# Reading an antibody interface with an E. coli prophage protein

A tyrosine, set between a leucine and a proline on a short strand, marks this binding site. Around it lie an acidic N-terminal stretch, further strands and a largely hydrophobic helix face. The target is a putative structural component of a prophage from Escherichia coli, and the binder is an antibody Fv.

Target sequence: MTEADLYPHLAHLASGQAESSVSVQIDVYAGTVTQARQIRQDAREAIMLLAPGSVSEMQDYIPENRCYRATLEFQVTV

Starting binder: VH: QVQLVQSGAEVKKPGSSVKVSCKASGGSFSNNQYHWVRQAPGQGLEWIGKIFQLPGEINYNQKFKGRATITADKSTSTAYMELSSLRSEDTAVYYCARGGYYFTVYLAYWGQGTLVTVSS VL: QIQLTQSPSSLSASVGDRVTITCSASSGVLFVYWYQQKPGKAPKAWIYYTSKLQSGVPSRFSGSGSGTDYTLTISSLQPEDFATYYCQQSLNKLYTFGGGTKVEIK

Structure prediction before any mutation:
């Protein structure tokens, strides 16, 4: 079984705002695109606990590391 | 099953270095993240850093940058953590840990720990 | 770097008591993870994604929270729950543990 690292990019918005919405990006890395997509799907299911908005997905290949990347981007209120 | 077996206890003098090993079995070595966490006697857990060979990433707790070096050898499925310029405060149990199944940012599998004692 | 502050640092309670342990983050995080550690042993993963129990964890344990404030609750404390509990977060590829909460049975 293959697992990949989670790299969420959560920005903390400045105080003085009544409510904040931040963009989060999760990158999943795997040796095959099928594995990367599966792990991203698992991540997508997990983040539903956060009631995310604007969910989008993409994938690419990183030649330098010979690995696939699947990306999940979404918005949450913090 | 996933198993992490660490090298034996070490006694070191101040100013020297220690290199702890963690041999992994069960699963693809390069596709998993290996972390180092220490625990001084009677104290809490302190994250040192991690290595994730697949994307080529190594991350350190800022406290240990410049002193800790995390490496891995794919051919032996072994992760290493070297800590230099040792002081008595570095006396601790050093754990290696691996992420779990699924997308994980928590430490599901732990080695047995390696006691490193730094004394004059 | 995000700091996690656990409260209390220790507590004593009777069997059957409801116990609540808090974990406060210095800035918002997505998930908190919990570990149980007994003396002389490596930590065990206990709760992941804030509220999901690891396999084999008794249903008397629960986790909740969002943003900066998270809790672990034991609904009816049992003698085998004597341990130290740690929270953890991993935002931006950096891992942080709370200081731990030692639970002692009266």

Every structure and outcome here is computed, not measured. H: and L: mark the binder's heavy and light chains, each numbered sequentially, and residues without a prefix belong to the target. Each trial is compared with the parent sequence, the best design up to that point.

## Trial 1: H:F103W + L:L91F

Does H:F103W + L:L91F make a better or a worse binder? A better one, by prediction, and it becomes the parent sequence.

In CDR-H3, the larger H:W103 keeps D42 and A43 and trades L6 and A46 for I26. In CDR-L3, L:F91 meets V24, where leucine met P8 and L10. The binder shifts, bringing L:L30 against F74 and L:F31 against A46. Better hydrophobic coverage may explain the gain, though neither mutation is isolated.

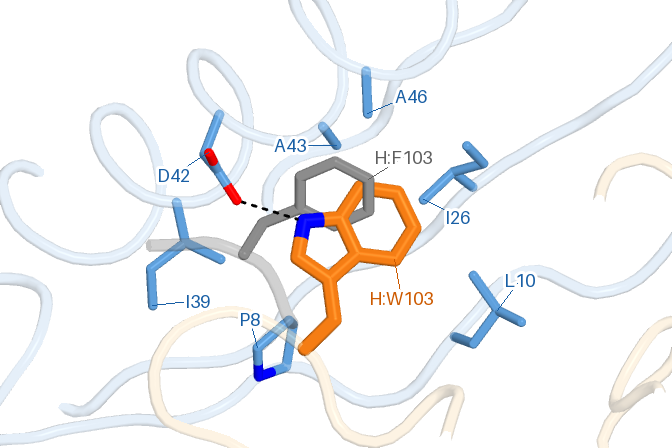
H:F103W, old side chain gray and new orange, with target residues including I26, D42 and A43 in blue. Throughout, dashed lines are the polar contacts of just the one model drawn; the text goes by what most predictions agree on, which may be fewer bonds.

## Trial 2: H:N32D + H:Y102K + H:W103F

Does H:N32D + H:Y102K + H:W103F tend to improve or spoil binding? It improves predicted binding, and all three mutations carry forward.

The pose moves again, and the restored H:F103 holds I26, D42 and A43 while adding A4 and A46. H:K102 retains the tyrosine's contact with D42 and reaches M1, plausibly suiting this acidic surface. In CDR-H1, H:D32 grazes M1 and T2, where asparagine had no stable partner. Elsewhere, H:K50 gains a salt bridge to D5 and L:F91 reaches L6, although the acidic H:E57 also nears D5.

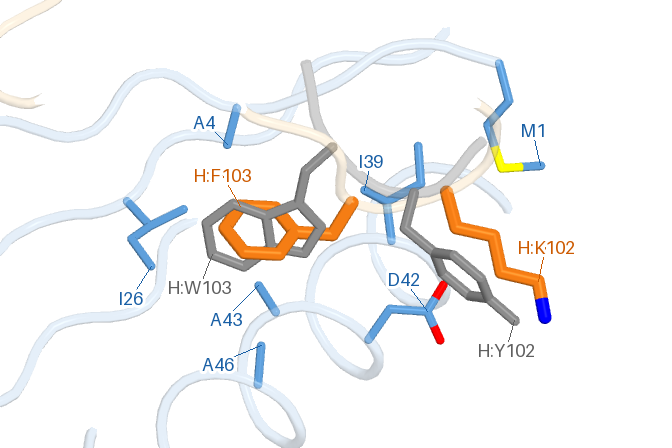
H:W103F and H:Y102K near M1, I26 and D42, with the old binder laid onto the new pose.

## Trial 3: L:L30F + L:F91V + L:K93H

Does L:L30F + L:F91V + L:K93H hurt or help? It hurts predicted binding badly, so the parent sequence stays.

In the parent, L:L30 of CDR-L1 nestles among L6, V24, L50 and F74, and L:F91 covers L6, Y7, P8 and V24. L:K93 lies along D5 and Y7, its backbone hydrogen-bonded to that of L6. The variant cannot be placed reliably, so crowding at L:30 and lost packing at L:91 are only possibilities.

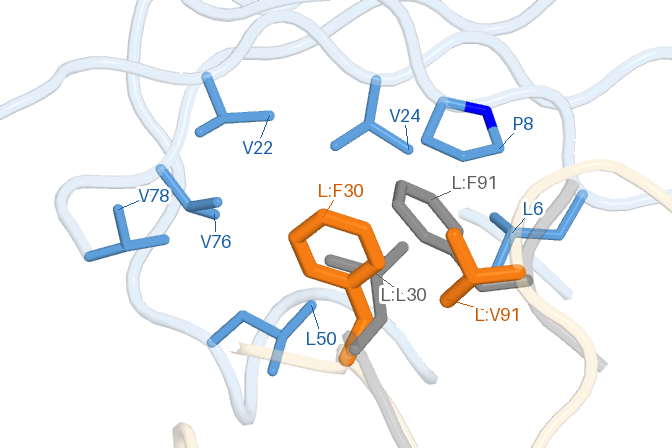
L:L30F and L:F91V beside L6, P8, V24 and L50.

## Trial 4: H:G99A + H:Y101P

Is H:G99A + H:Y101P an upgrade or a downgrade? Neither; it is a predicted sideways move and is not adopted.

These CDR-H3 mutations remove a faint contact between H:G99 and E3, along with the packing of H:Y101 against M1. Neither replacement finds a lasting partner, which suggests that those contacts contribute little.

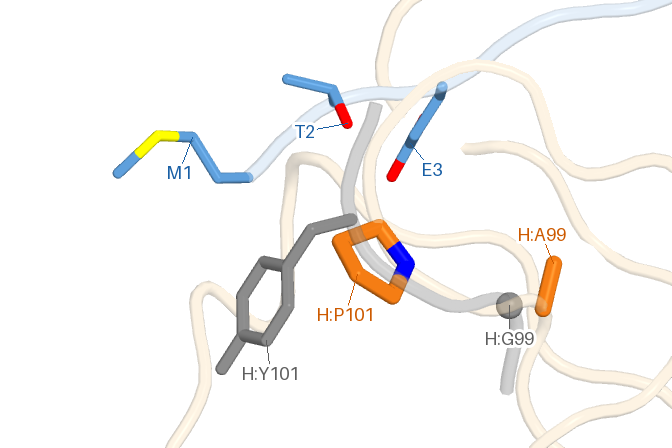
H:Y101P and H:G99A next to M1, T2 and E3.

## Trial 5: H:P55K + H:K102L

What is the call on H:P55K + H:K102L: keep, cut or indifferent? Cut; computed binding worsens sharply.

H:P55 of CDR-H2 rests against Y29 in the parent, and H:K102 against M1 and D42. Losing proline may loosen its loop, while leucine removes a positive charge beside an acid. With no dependable model of the new complex, the cause stays open.

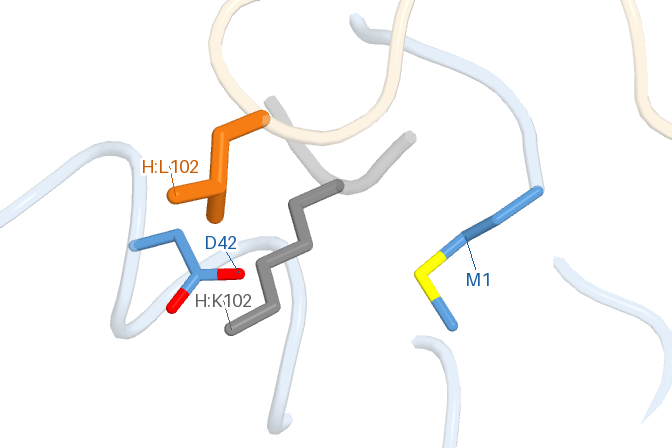
H:K102L near M1 and D42, with the variant laid onto the parent's pose.

## Trial 6: H:D32G + H:L54K + L:F91L

How does H:D32G + H:L54K + L:F91L affect the bound state? It is predicted to be strongly destabilised, and the parent sequence stands.

Lysine brings a charge to where H:L54 fits against Y29, A30 and C67. Leucine removes the L:F91 ring from the patch around L6 and V24, and glycine replaces the lightly engaged H:D32. Lost hydrophobic packing is a reasonable guess, but the variant has no trustworthy pose to confirm it.

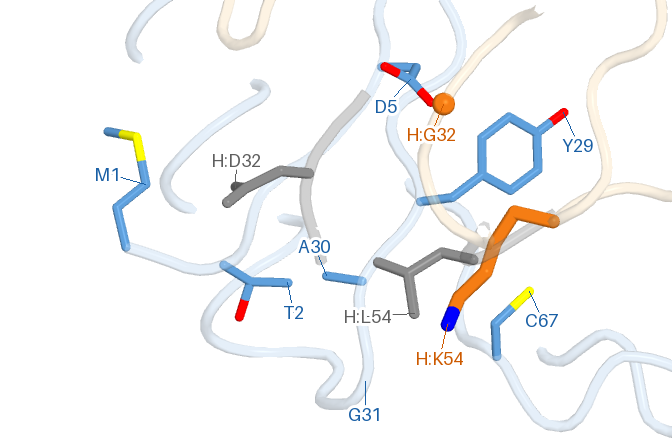
H:L54K and H:D32G with M1, T2, Y29, A30 and C67.

## Trial 7: H:Q33E + H:F103L + H:V105L

Does H:Q33E + H:F103L + H:V105L give a better or a worse binder? A worse one, by prediction, so it is set aside.

H:Q33 skims E3, A4 and D5, whereas glutamate puts a like charge beside D5. H:L103 keeps only A43 from the phenylalanine's broad pocket, and H:L105 touches L6 as valine did. H:K102 gains a salt bridge to D42, apparently too little compensation, as L:N92 and L:K93 also lose their backbone hydrogen bonds with L6.

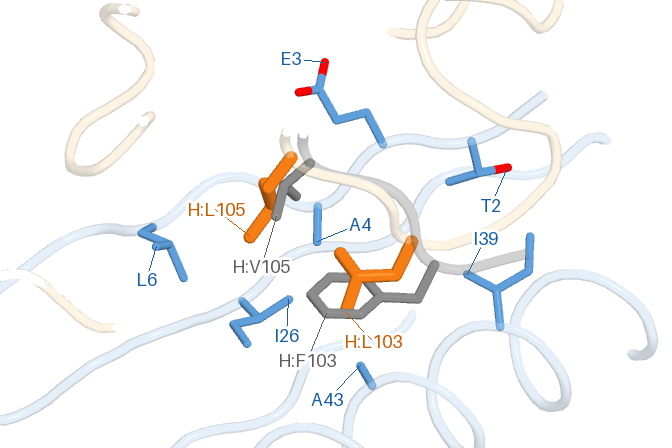
H:F103L and H:V105L among A4, L6, I26 and A43.

## Trial 8: H:G99R + L:S51L

Does H:G99R + L:S51L tend to improve or spoil binding? It seems to do neither in the prediction, and the parent sequence is retained.

Where glycine only brushed E3, H:R99 forms a salt bridge with D5 and a hydrogen bond to the A4 backbone. The H:L54 backbone also bonds to N65. However, H:K102 leaves D42 and L:K52 leaves L49, so gains and losses may cancel. Position L:51, in CDR-L2, has no regular partner before or after.

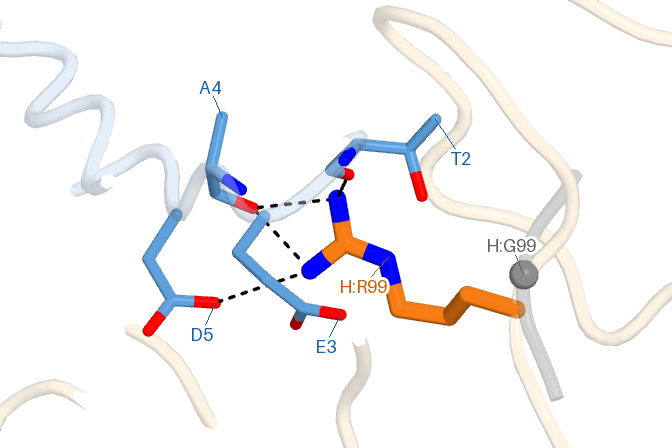
H:G99R alongside E3, A4 and D5.

## Trial 9: H:D32G + L:S90G

Does H:D32G + L:S90G hurt or help? It hurts modelled binding, and neither mutation is kept.

Glancing contacts disappear, those of H:D32 with M1 and T2 and of L:S90 with L6, and H:L54 slips off A30. Such small losses hardly explain the result. The glycines may make their loops more flexible and costlier to order.

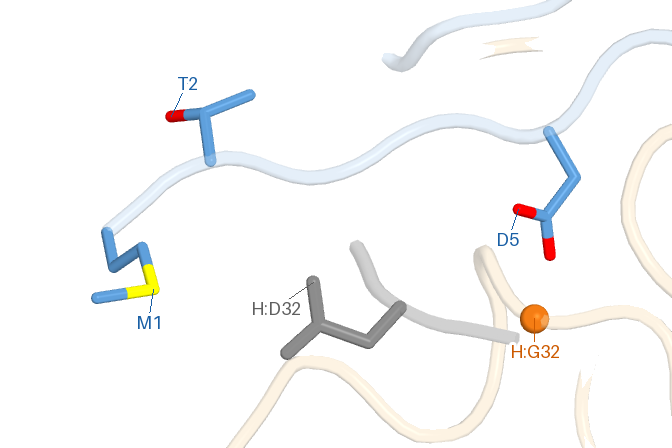
H:D32G near M1, T2 and D5.

## Trial 10: H:Q33E + H:F103L

Is H:Q33E + H:F103L an upgrade or a downgrade? A large predicted downgrade, leaving the parent sequence in place.

Again H:E33 sits near the like-charged D5, H:L103 holds only A43, and the CDR-L3 backbone bonds to L6 vanish. L:F91 also loses L6, while L:K93 picks up the target's H9. Trial 7 differs only by H:V105L and fares less badly, so that leucine appears to soften the damage in this background.

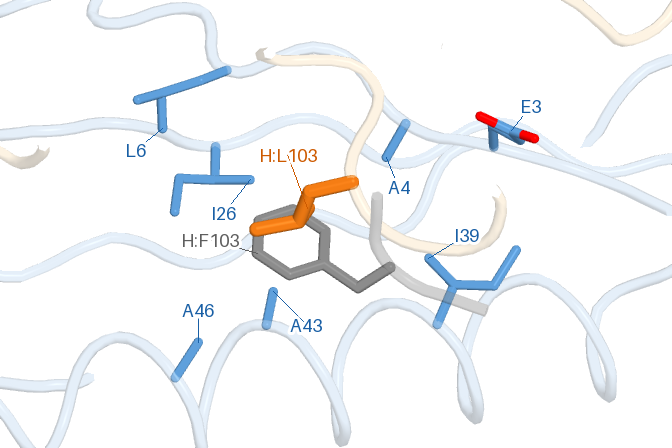
H:F103L with L6, I26, A43 and A46.

## Trial 11: H:Q33D + H:F103P + L:N92S

Keep, cut or indifferent for H:Q33D + H:F103P + L:N92S? Cut; expected binding worsens.

H:P103 reaches only A43, probably leaving the pocket underfilled, and H:D33 retains just a faint touch on E3. L:N92 had a backbone bond with L6 and leaned on P8, whereas serine merely grazes Y7. In the shifted pose, H:P55 gains N65, but H:F52 loses Y29 and L:F91 loses L6.

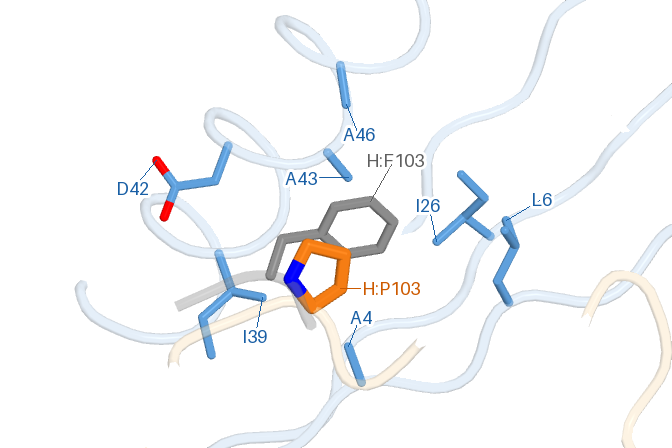
H:F103P amid I26, D42, A43 and A46.

## Trial 12: H:K50N + H:F52S + L:Y49L

What does H:K50N + H:F52S + L:Y49L do to the bound state? It destabilises it in the model, and the variant is dropped.

In CDR-H2, H:N50 forfeits the salt bridge to D5, and H:S52 exchanges packing against E3, D5 and Y29 for a hydrogen bond to Y7. L:L49 keeps the tyrosine's contact with A46. The binder repositions, and H:F103 loses I26 and A43. The missing charge pair and the disturbed pocket are both plausible causes.

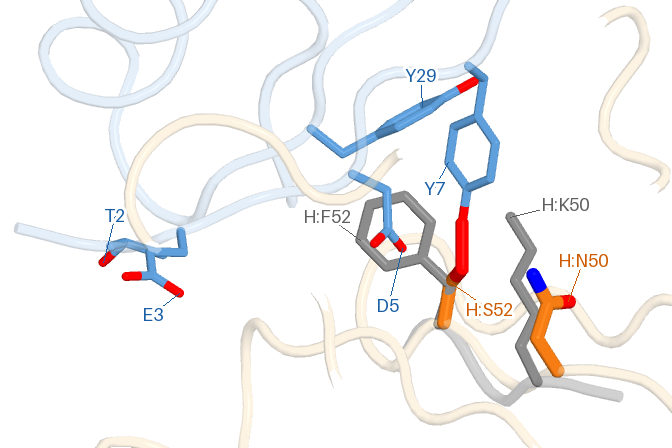
H:F52S and H:K50N beside D5, Y7 and Y29.

## Trial 13: H:N31Q + H:F52S + H:V105P

Does H:N31Q + H:F52S + H:V105P make a better or a worse binder? A better one, as computed, and it becomes the parent sequence.

H:N31 only skimmed M1 and T2, but the longer H:Q31 hydrogen-bonds to Q35 and, through its backbone, to T2. H:P55 adds packing against N65. These gains may outweigh the losses, as H:S52 keeps only a slight contact with D5 and H:P105 gives up L6. No mutation earns sole credit, but serine at H:52, also present in trial 12, is evidently tolerated here.

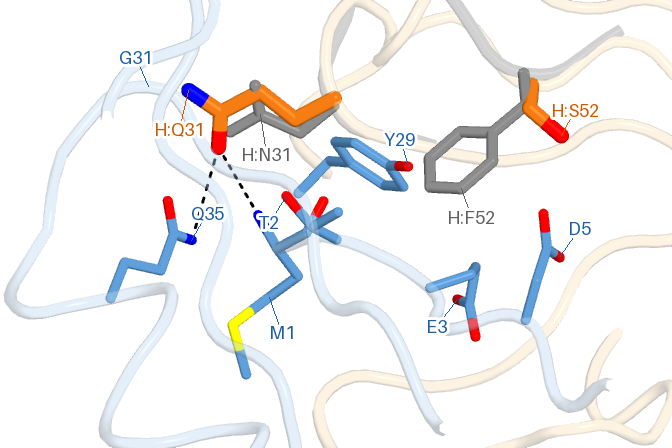
H:N31Q and H:F52S with T2, D5, Y29 and Q35.

## Trial 14: H:Y101H + H:F103P

Does H:Y101H + H:F103P tend to improve or spoil binding? It spoils predicted binding severely and is not carried forward.

H:P103 touches I39, D42 and A43 but abandons A4, L6, I26 and A46. H:H101 loosens the tyrosine's hold on M1, H:K102 loses D42, and L:F91 loses V24. Since trial 4 tolerates the loss of H:Y101, the missing H:F103 ring is the likelier cause.

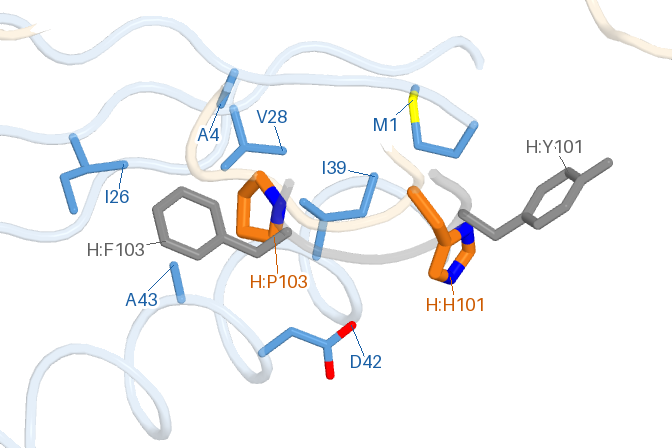
H:F103P and H:Y101H near M1, I26, I39 and A43.

## Trial 15: H:D32L + L:K52S + L:K93Y

Does H:D32L + L:K52S + L:K93Y hurt or help? It hurts computed binding greatly, so the parent sequence holds.

In the parent, H:D32 lies near the like-charged E3, L:K52 rests on L49, and L:K93 runs along D5 and Y7 while bonding to the L6 backbone. Removing lysines may weaken attraction to an acidic target, but the variant's placement is too uncertain for contacts to tell.

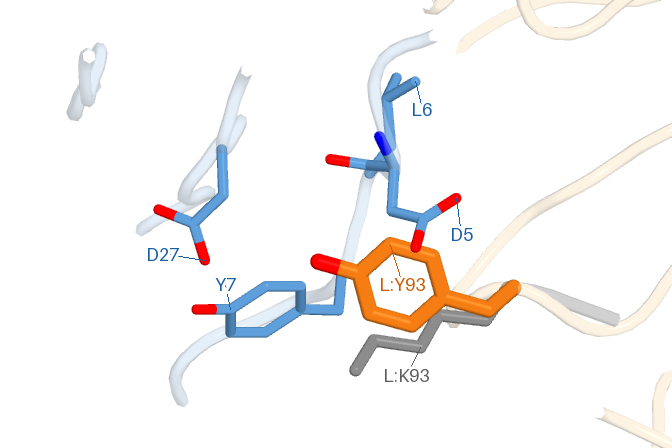
L:K93Y by D5, L6 and Y7, with the variant laid onto the parent's pose.

## Trial 16: L:L30I + L:Y49D

Is L:L30I + L:Y49D an upgrade or a downgrade? A steep predicted downgrade, and it is rejected.

Isoleucine branches closer to the backbone than L:L30 and may fit poorly among L6, V24, L50 and F74. Aspartate puts a charge where L:Y49 covers the nonpolar A46 and L49. Both explanations are tentative, since no reliable complex emerges.

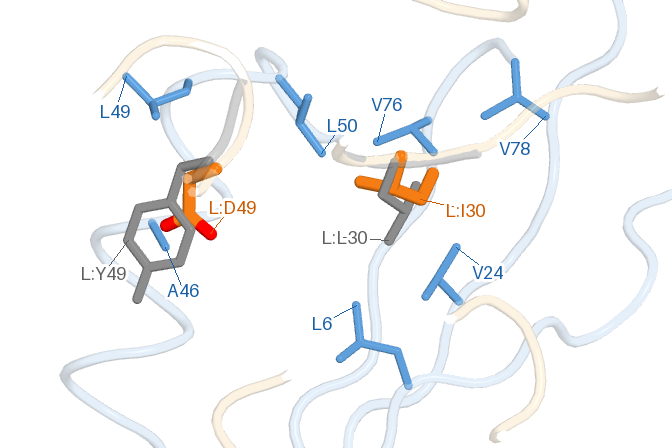
L:L30I and L:Y49D near V24, A46, L49 and L50, with the variant laid onto the parent's pose.

## What this target wants from a binder

The best design comes from trial 13 and is predicted to bind far better than the start. It carries H:N31Q + H:N32D + H:F52S + H:Y102K + H:V105P + L:L91F.

Final binder: VH: QVQLVQSGAEVKKPGSSVKVSCKASGGSFSQDQYHWVRQAPGQGLEWIGKISQLPGEINYNQKFKGRATITADKSTSTAYMELSSLRSEDTAVYYCARGGYKFTPYLAYWGQGTLVTVSS VL: QIQLTQSPSSLSASVGDRVTITCSASSGVLFVYWYQQKPGKAPKAWIYYTSKLQSGVPSRFSGSGSGTDYTLTISSLQPEDFATYYCQQSFNKLYTFGGGTKVEIK

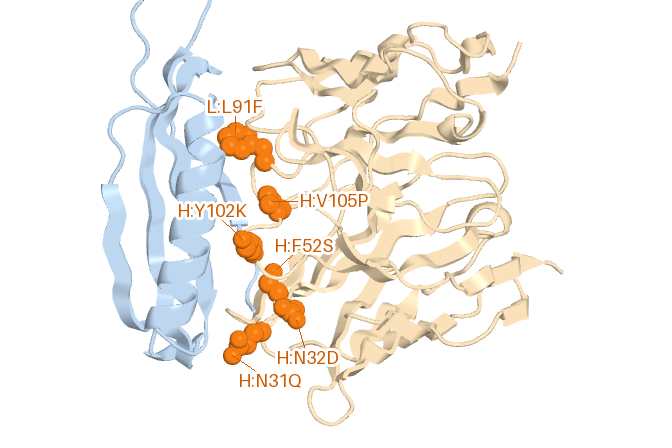
The whole final complex, target pale blue and binder pale orange, with side chains that differ from the start as orange spheres.

The predictions most consistently favor an aromatic ring at H:103, bridging the strand residue I26 and the helix around A43. Phenylalanine and tryptophan both appear in improved designs, while every variant with leucine or proline there falls behind. They also favor hydrophobic cover from L:L30 and L:F91 around L6 and V24, from L:F31 and L:Y49 on the helix, and from H:L54 and H:P55 at Y29.

Among polar features, the favored design pairs H:K50 with D5, sets H:K102 beside D42 and bonds H:Q31 to Q35. It also keeps the backbones of L:N92 and L:K93 bonded to L6. Positions H:99 and H:101 look more permissive.

The predictions argue against an acid at H:33, new charges on the hydrophobic patches, and glycines at H:32 and L:90. Because the mutations come in groups, each of these preferences remains an inference.